Designing a minibinder against a Rad51-like domain

The target is the DNA recombination and repair protein Rad51-like C-terminal domain-containing protein from Chloroflexota.

Target sequence: MNSLATPTRNQIQLVVAPHAGRDMMLALASRLAPGHVVRVLDGGNQFNAYTVSREIRRHTAALNQAMNNIRLSRGFTCYQMVVLLADTPTIPDRPVLVLDLLSTFYDESVPLAESHRLLENAIVHLRRLSRTAPVMVSARTPSALCPDRLVLLDLLRAASTRVMTAEAPRLQPIPGLI

Starting binder: MRGVQYDYDYLKGIGNFSRWSLRSLENLLEYLEEILASSDDKGSEEYKELRRLYRTVRRYVRQKREAARRRRR

Backbone model:
């Protein structure tokens, strides 16, 4: 299992992966929740309380307290994702995890130019939040049937301080790797 | 409080569901089911409000599923 490094202030860290790195992002939430209030903004219907509770139980007996530290909002349109980001206050030491940010921006019911403008607004708020708290964002590539939406991923990459791409494990590991 | 803290204040007053995609409506319905199932006080005004929203969203989901079925006919 690949795990994500804990994000740091003054950075927007982006993971681009199949399924928007769902398992890695939920594992990160599970690792942070025992010690921090964690703001989770779910743009792709990815959060699963059973998955997170199982991961937390592996690390602590204080399951209920850790689960109570997770503050979940789910966005169902790109307009809502922008509102959720704009309404998220800057609170030091409260990590912000944005799951599958671009899923609603890839929705073709919203014209590309509008989605692009909305994503620019979302990025303003990601920068605002990153100044006082760790920010981790995950995304997927758009469907091959919607190649013009790739410009949205490129915009997000350009705005991100560090970009990590998750790849499938190789069949034979390189010596010294796990 | 038990478990994850579901935020749903931003869902008050949302509408215009006829313009939402079926997938978005289905995801909202699932989220509302999670919130309603997690409630400690099913007699509260907030719970009743969320139940009304749930029923509204369910109606739109049913309507859009039926329309999709007719197109495949």
């Amino acid at each position: 299992m690949n795990s994500l490094a804990t994000p740091t202030r003054n950075q927007i860290q982006l993971v681009v992966a199949p399924h928007a790195g769902r398992d890695m992002m939920l594992a990160l939430a599970s690792r942070l929740a025992p010690g921090h209030v964690v703001r989770v903004l779910d743009g792709g219907n990815q959060f699963n309380a059973y998955t997170v509770s199982r991961e937390i139980r592996r690390h602590t007996a204080a399951l209920n307290q850790a689960m109570n530290n997770i503050r979940l909002s789910r966005g169902f349109t790109c307009y809502q994702m922008v509102v959720l980001l704009a309404d998220t206050p800057t609170i030091p030491d409260r990590p912000v995890l944005v799951l599958d940010l671009l899923s609603t921006f890839y929705d073709e019911s919203v014209p590309l130019a509008e989605s692009h403008r909305l994503l620019e607004n979302a990025i303003v708020h990601l920068r605002r939040l990153s100044r006082t708290a760790p920010v981790m964002v995950s995304a997927r590539t758009p469907s091959a049937l919607c190649p013009d939406r790739l410009v949205l991923l490129d915009l997000l990459r350009a705005a991100s301080t560090r970009v990590m791409t998750a790849e499938a494990p190789r069949l034979q590991p390189i010596p010294g790797l796990i | 409080m038990r478990g994850v803290q579901y935020d749903y204040d931003y869902l008050k007053g949302i509408g215009n569901f006829s313009r939402w995609s079926l997938r978005s409506l289905e995801n909202l319905l699932e989220y509302l089911e999670e919130i309603l199932a997690s409630s400690d006080d099913k007699g509260s005004e907030e719970y009743k409000e969320l139940r009304r929203l749930y029923r509204t969203v369910r109606r739109y989901v049913r309507q859009k599923r039926e329309a999709a079925r007719r197109r495949r006919r």

All structures and binding effects here are computed predictions, not measurements.

1. Problem: What do Q5N and L11V do? Binder Gln5 pairs its backbone with target Ile70 and Leu72 and rests on Arg71, while helical Leu11 grazes target Phe76 and Gln80. Solution: The mutant is predicted to bind more weakly than the start, which remains the running best. Asn5 keeps those contacts and hydrogen-bonds to target Asn68's backbone, but Val11 has no steady partner and binder Val4 leaves target Ile70. Thinner packing may be responsible.

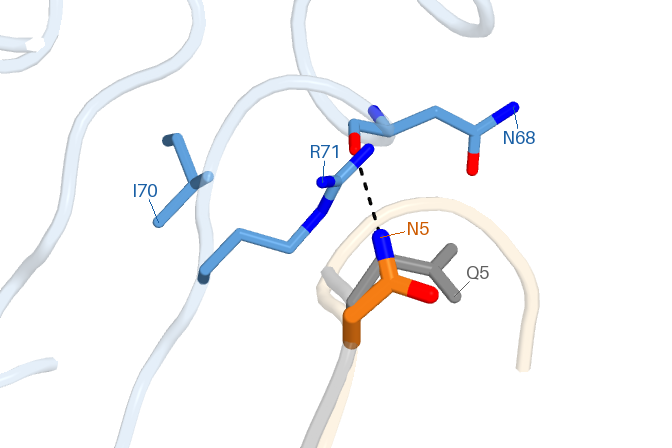
Q5N near target Asn68, Ile70 and Arg71, with the old side chain gray, the new one orange and target residues blue. Only one of the repeated predictions is pictured each time, with dashes for its possible hydrogen bonds; the text goes by what most predictions agree on, which may be fewer bonds.

2. Problem: How do V4F and Y31F fare? Binder loop residue Val4 nestles against target Phe47, Ile70 and Leu72. Helical Tyr31 lies against target Leu72, Arg74 and Phe76 and hydrogen-bonds to Leu72's backbone. Solution: This mutant scores below the running best. Phe4 trades target Ile70 for Ala49 and Met67, and Phe31, lacking a hydroxyl, loses Leu72 altogether. Either change could loosen the hold on the target strand.

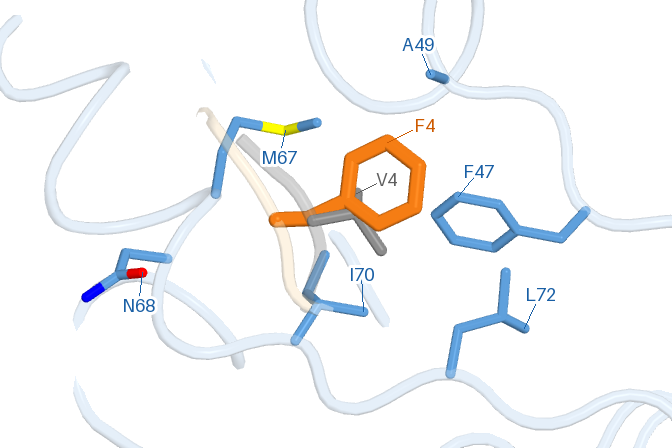
V4F among target Phe47, Ala49, Met67, Ile70 and Leu72.

3. Problem: What follows from M1F and Y6F? In the binder's opening loop, Met1's backbone hydrogen-bonds to target Asn68, and Tyr6 leans on target Leu72. Solution: By the model, binding is less likely. Phe1 moves to target Ala49 and Phe6 keeps Leu72, but binder Val4 and Tyr10 lose target Ile70 and Ser73, respectively. The new terminal ring may pull the loop out of place.

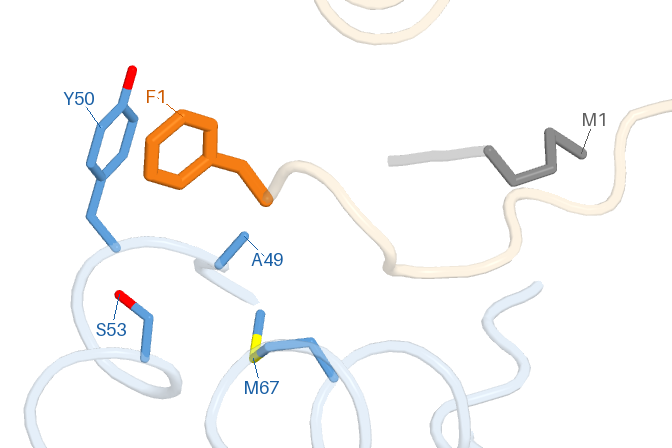
M1F near target Ala49 and Tyr50, with the old binder overlaid on the new pose.

4. Problem: What about Y10R with E30L? Tyr10, in the binder's first helix, contacts target Ser73 and Leu84 and hydrogen-bonds to Arg74's backbone. Glu30, in the second, hydrogen-bonds to target Asn45. Solution: Predicted binding is weaker. Arg10 keeps Leu84 and forms a salt bridge with target Asp87, while Leu30 merely rests on Asn45. Both original hydrogen bonds vanish, as does binder Tyr31's hold on target Leu72, probably outweighing the new charge pair.

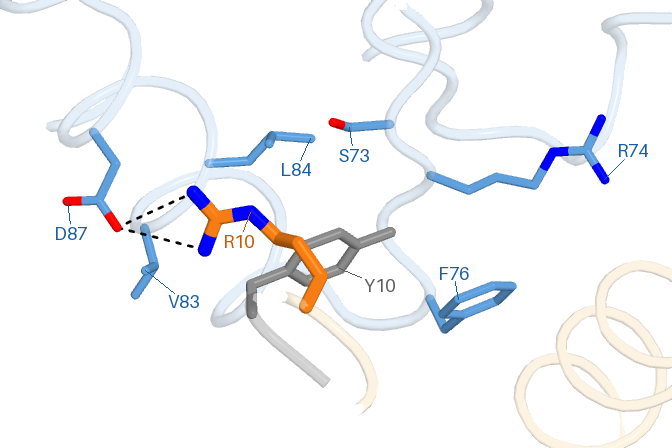
Y10R near target Arg74, Leu84 and Asp87.

5. Problem: How does M1Y combine with Y31F? Binder Met1 bonds through its backbone to target Asn68, and Tyr31 touches target Leu72, Arg74 and Phe76. Solution: The pair scores below the running best. Tyr1 finds target Ala49, Ser53 and Leu63, while Phe31 again loses Leu72. The repeat suggests that the hydroxyl matters, although Y31F has a companion replacement both times.

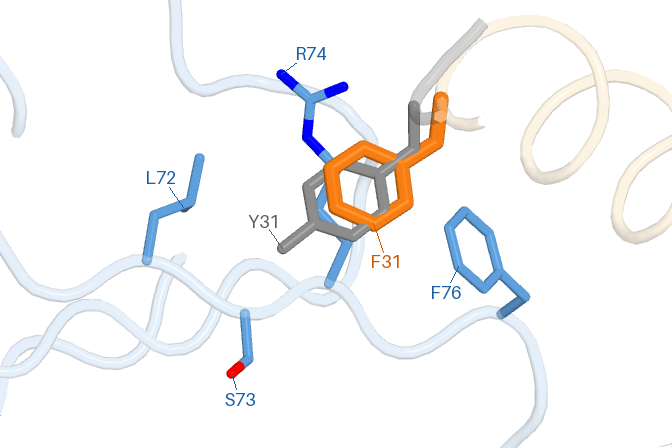
Y31F beside target Leu72, Arg74 and Phe76.

6. Problem: What happens with G3L and E30V? Binder Gly3's backbone hydrogen-bonds to target Asn68, and Glu30 hydrogen-bonds to target Asn45. Solution: The mutant is predicted to bind more weakly. Leu3 reaches target Tyr50, binder Val4 leaves target Phe47 and Ile70, and Val30 only brushes Asn45. The loop may need glycine's flexibility, and valine's side chain cannot hydrogen-bond.

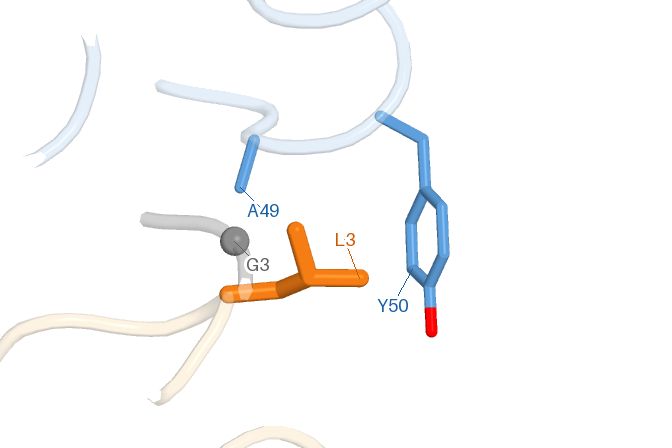
G3L near target Ala49 and Tyr50, with the old binder overlaid on the new pose.

7. Problem: What is the effect of Q5T and Y6F? Binder Gln5 runs along target Ile70, Arg71 and Leu72, and Tyr6 touches Leu72. Solution: The model rates this mutant less likely to bind. Both new residues keep the old contacts, and small gains and losses elsewhere offer no clear explanation.

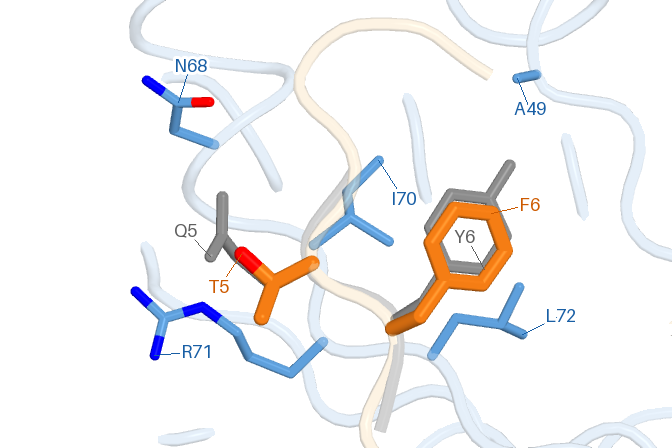
Q5T and Y6F alongside target Ile70, Arg71 and Leu72.

8. Problem: Where do V4Y and L11H lead? Binder Val4 sits against target Phe47, Ile70 and Leu72, and Leu11 lightly touches target Phe76 and Gln80. Solution: The mutant scores far below the running best. Tyr4 abandons its hydrophobic patch for target Met67, and His11 makes no lasting contact. A large ring with a polar tip probably fits poorly in valine's place.

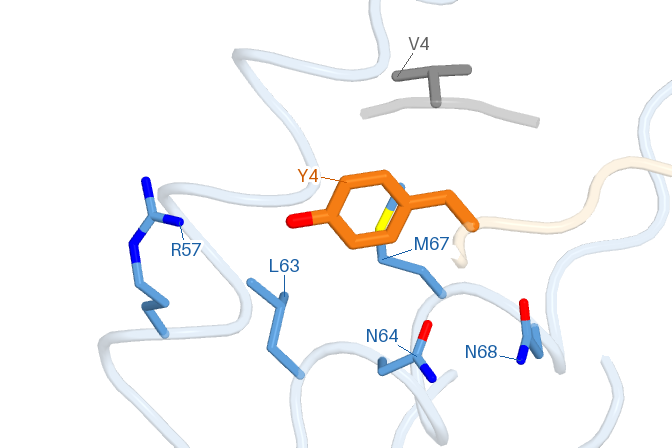
V4Y near target Met67 and Asn68, with the old binder overlaid on the new pose.

9. Problem: What do R2I and S24E bring? Binder Arg2 skims target Asn68, and Ser24, in the second helix, hydrogen-bonds to target Phe76's backbone. Solution: Binding is predicted to weaken. Ile2 has no steady partner, and Glu24 gives up the hydrogen bond while placing a negative charge near target Asp107. Repulsion is a plausible cause.

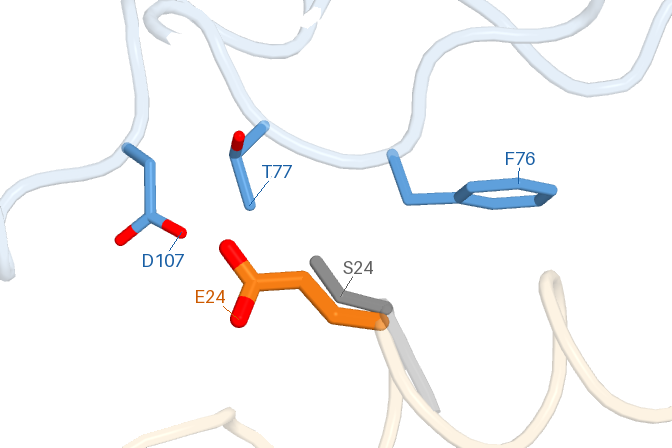
S24E near target Phe76, Thr77 and Asp107.

10. Problem: How do D7V and Y31I behave? Binder loop residue Asp7 forms a salt bridge with target Arg39, pairs backbones with Leu72 and hydrogen-bonds to Ser73. Tyr31 covers target Leu72, Arg74 and Phe76. Solution: By the model, this mutant is far less likely to bind. It cannot be placed on the target with confidence, so its contacts are unknown. Removing polar groups from both positions may leave the strand poorly held.

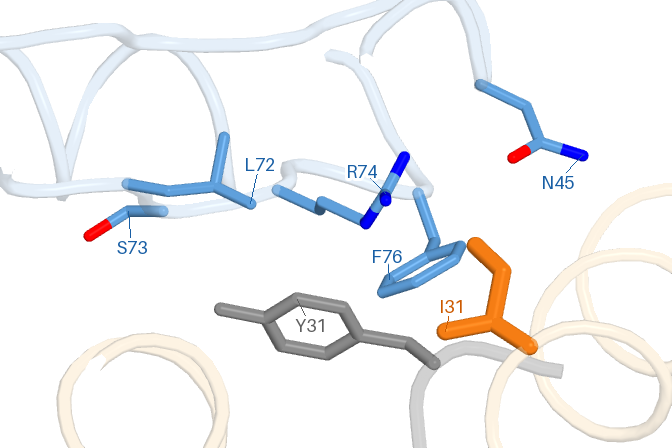
Y31I with target Leu72, Arg74 and Phe76.

11. Problem: What comes of M1Q and L28F? Binder Met1 makes its backbone bond to target Asn68, and helical Leu28 presses on target Phe76. Solution: The result scores below the running best. Gln1 just grazes target Asn64. Phe28 still meets Phe76, but neighbouring binder Asn27 loses its hydrogen bond to target Asn45, perhaps because the rigid ring nudges the helix.

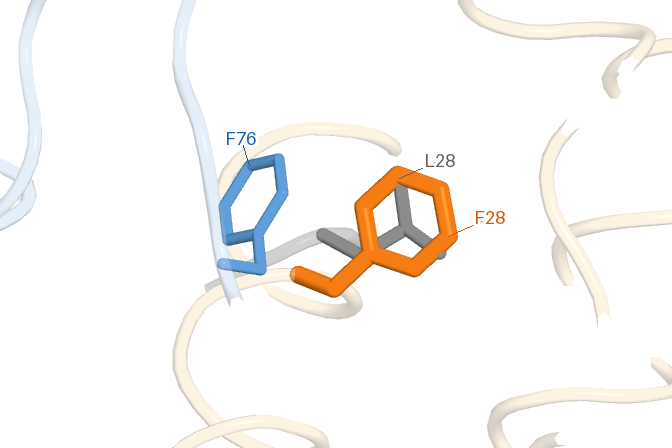
L28F against target Phe76.

12. Problem: How do W20Y and E30Q compare? Binder loop residue Trp20 lies on target Phe76 and Thr77, and Glu30 hydrogen-bonds to target Asn45. Solution: The mutant is predicted to bind more tightly and becomes the running best. Tyr20 leaves Phe76, keeps Thr77 and hydrogen-bonds to target Gln80. Gln30 preserves the Asn45 bond without a charge, and either replacement may help. Binder Met1 and Gly3 lose their bonds to target Asn68, which therefore look dispensable.

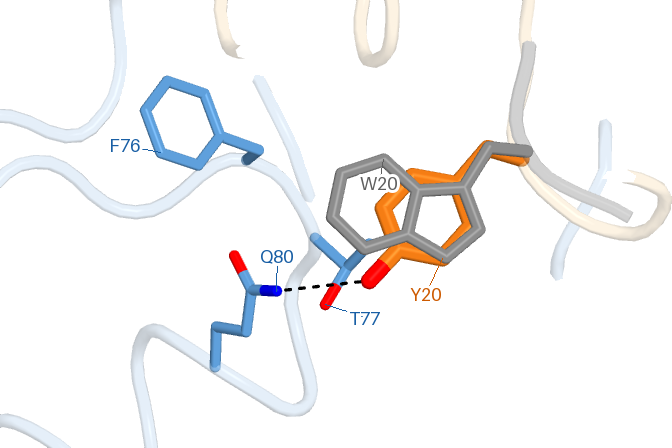
W20Y near target Phe76, Thr77 and Gln80.

13. Problem: What do I14S and R19Q change? In the binder's loop between helices, Ile14 brushes target Gln80 and Arg19 brushes target Ser109. Solution: The mutant scores about level with the running best and is not kept. Neither new residue has a steady contact, suggesting that these fringe positions contribute little.

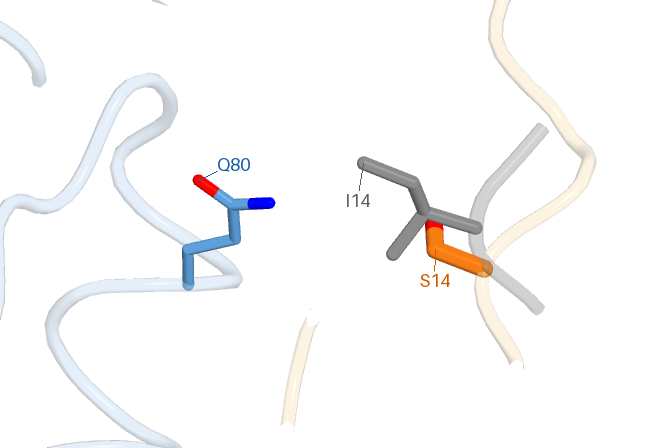
I14S near target Gln80.

14. Problem: What results from V4H and D7N? Binder Val4 now touches target Phe47 and Leu72, while Asp7 engages target Arg39, Leu72 and Ser73. Solution: Predicted binding is much weaker. His4 finds no stable partner, Asn7 only skims Leu72 and Ser73, and binder Tyr6 loses Leu72. The loop seems to peel away, possibly because polar histidine suits the hydrophobic patch poorly, though D7N may also contribute.

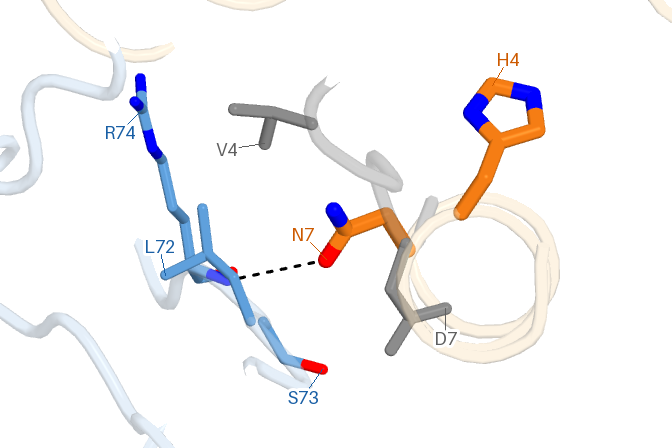
V4H and D7N near target Leu72, Ser73 and Arg74, with the old binder overlaid on the new pose.

15. Problem: What do S24A and L28M do together? Binder Ser24 and Leu28 both touch target Phe76, with Ser24 also hydrogen-bonding to its backbone. Solution: This mutant scores above the running best and replaces it. Ala24 only grazes Phe76, Met28 stays against it, and binder Leu11 now settles onto it. Alanine favors helices and methionine is flexible, so the fit around that ring may improve. The gain comes despite losing binder Asp7's salt bridge to target Arg39 and binder Tyr20's bond to target Gln80.

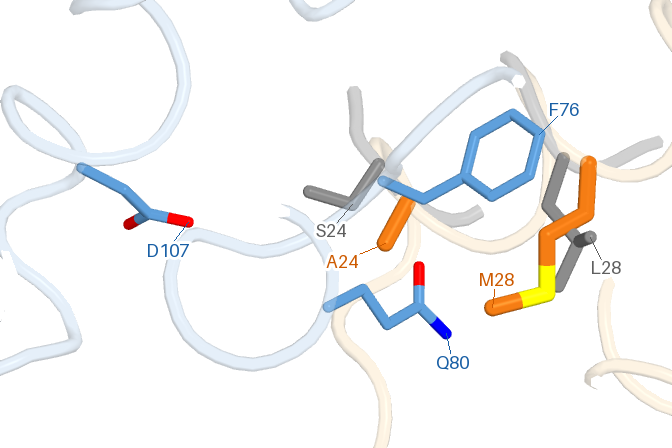
S24A and L28M near target Phe76, Gln80 and Asp107.

16. Problem: How does V4A fare with D7S? Binder Val4 contacts target Phe47, Ile70 and Leu72, and Asp7 hydrogen-bonds to target Leu72 and Ser73. Solution: The model finds binding far less likely, and the binder shifts. Ala4 loses the patch, Ser7 moves to target Arg74 and Phe76, and binder Gln5 stops pairing with target Ile70. The shorter side chains probably cannot hold the loop in register.

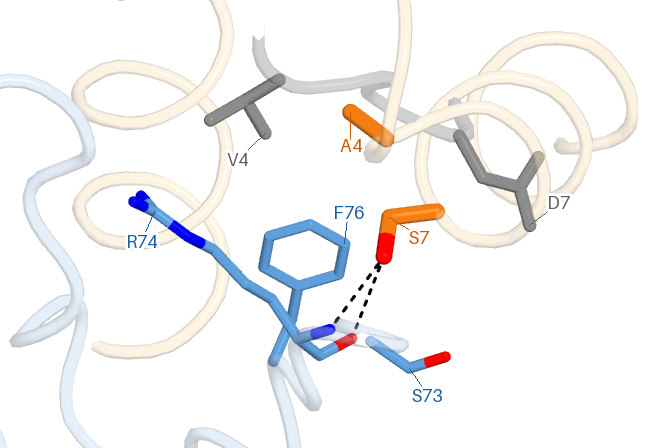
D7S and V4A near target Ser73, Arg74 and Phe76, with the old binder overlaid on the new pose.

17. Problem: What follows from Y10H and Y54H? Binder Tyr10 hydrogen-bonds to target Arg74's backbone and touches Leu84, while Tyr54, in the third helix, has no steady target contact. Solution: The mutant is predicted to bind more tightly and is kept. His10 retains both interactions and adds target Gln80, so a compact ring that can hydrogen-bond may fit better. His54 remains out of contact, though an indirect effect cannot be excluded.

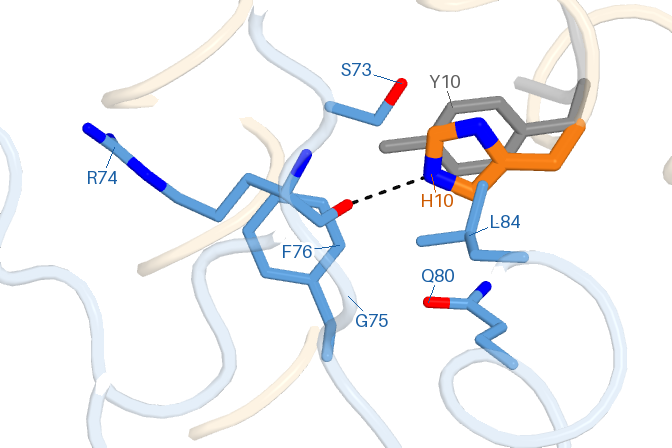
Y10H among target Arg74, Gln80 and Leu84.

The best design overall carries Y10H, W20Y, S24A, L28M, E30Q and Y54H. It scores far above the start and has a confidently predicted interface.

Final binder: MRGVQYDYDHLKGIGNFSRYSLRALENMLQYLEEILASSDDKGSEEYKELRRLHRTVRRYVRQKREAARRRRR

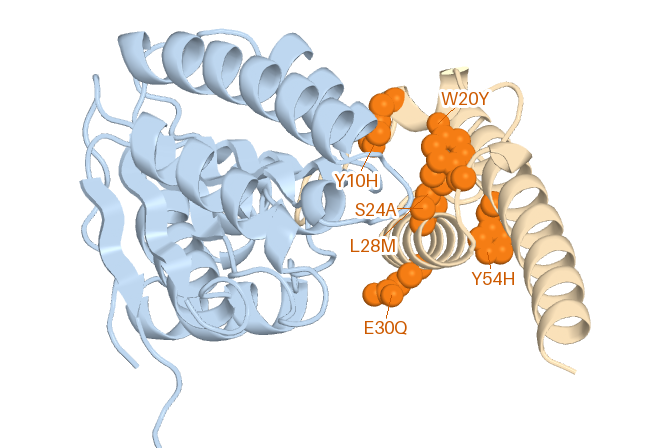
The final complex, with the target pale blue, the binder pale orange and the changed side chains as orange spheres.

What does this target want? Every mutant carries paired replacements, so single-position preferences are inferences. The predictions favor a binder loop paired with the target's Ile70 to Ser73 strand through Gln5 and Asp7. Binder Val4 supplies a compact hydrophobic side chain for target Phe47, Ile70 and Leu72, and Asp7's hydrogen bonds appear to matter more than its salt bridge.

Around target Phe76, the predictions favor nonpolar binder Leu11 and Met28, a small Ala24, and Tyr31, whose hydroxyl can reach target Leu72's backbone. Binder His10 offers a ring that hydrogen-bonds to target Arg74's backbone, Gln30 a polar partner for target Asn45, and Tyr20 a cover for target Thr77. Binder Glu34, never varied, forms a salt bridge with target Arg74.

The predictions argue against rings or alanine at binder position 4, replacing Asp7 or Tyr31, purely hydrophobic side chains at position 30, and a negative charge at position 24, near target Asp107.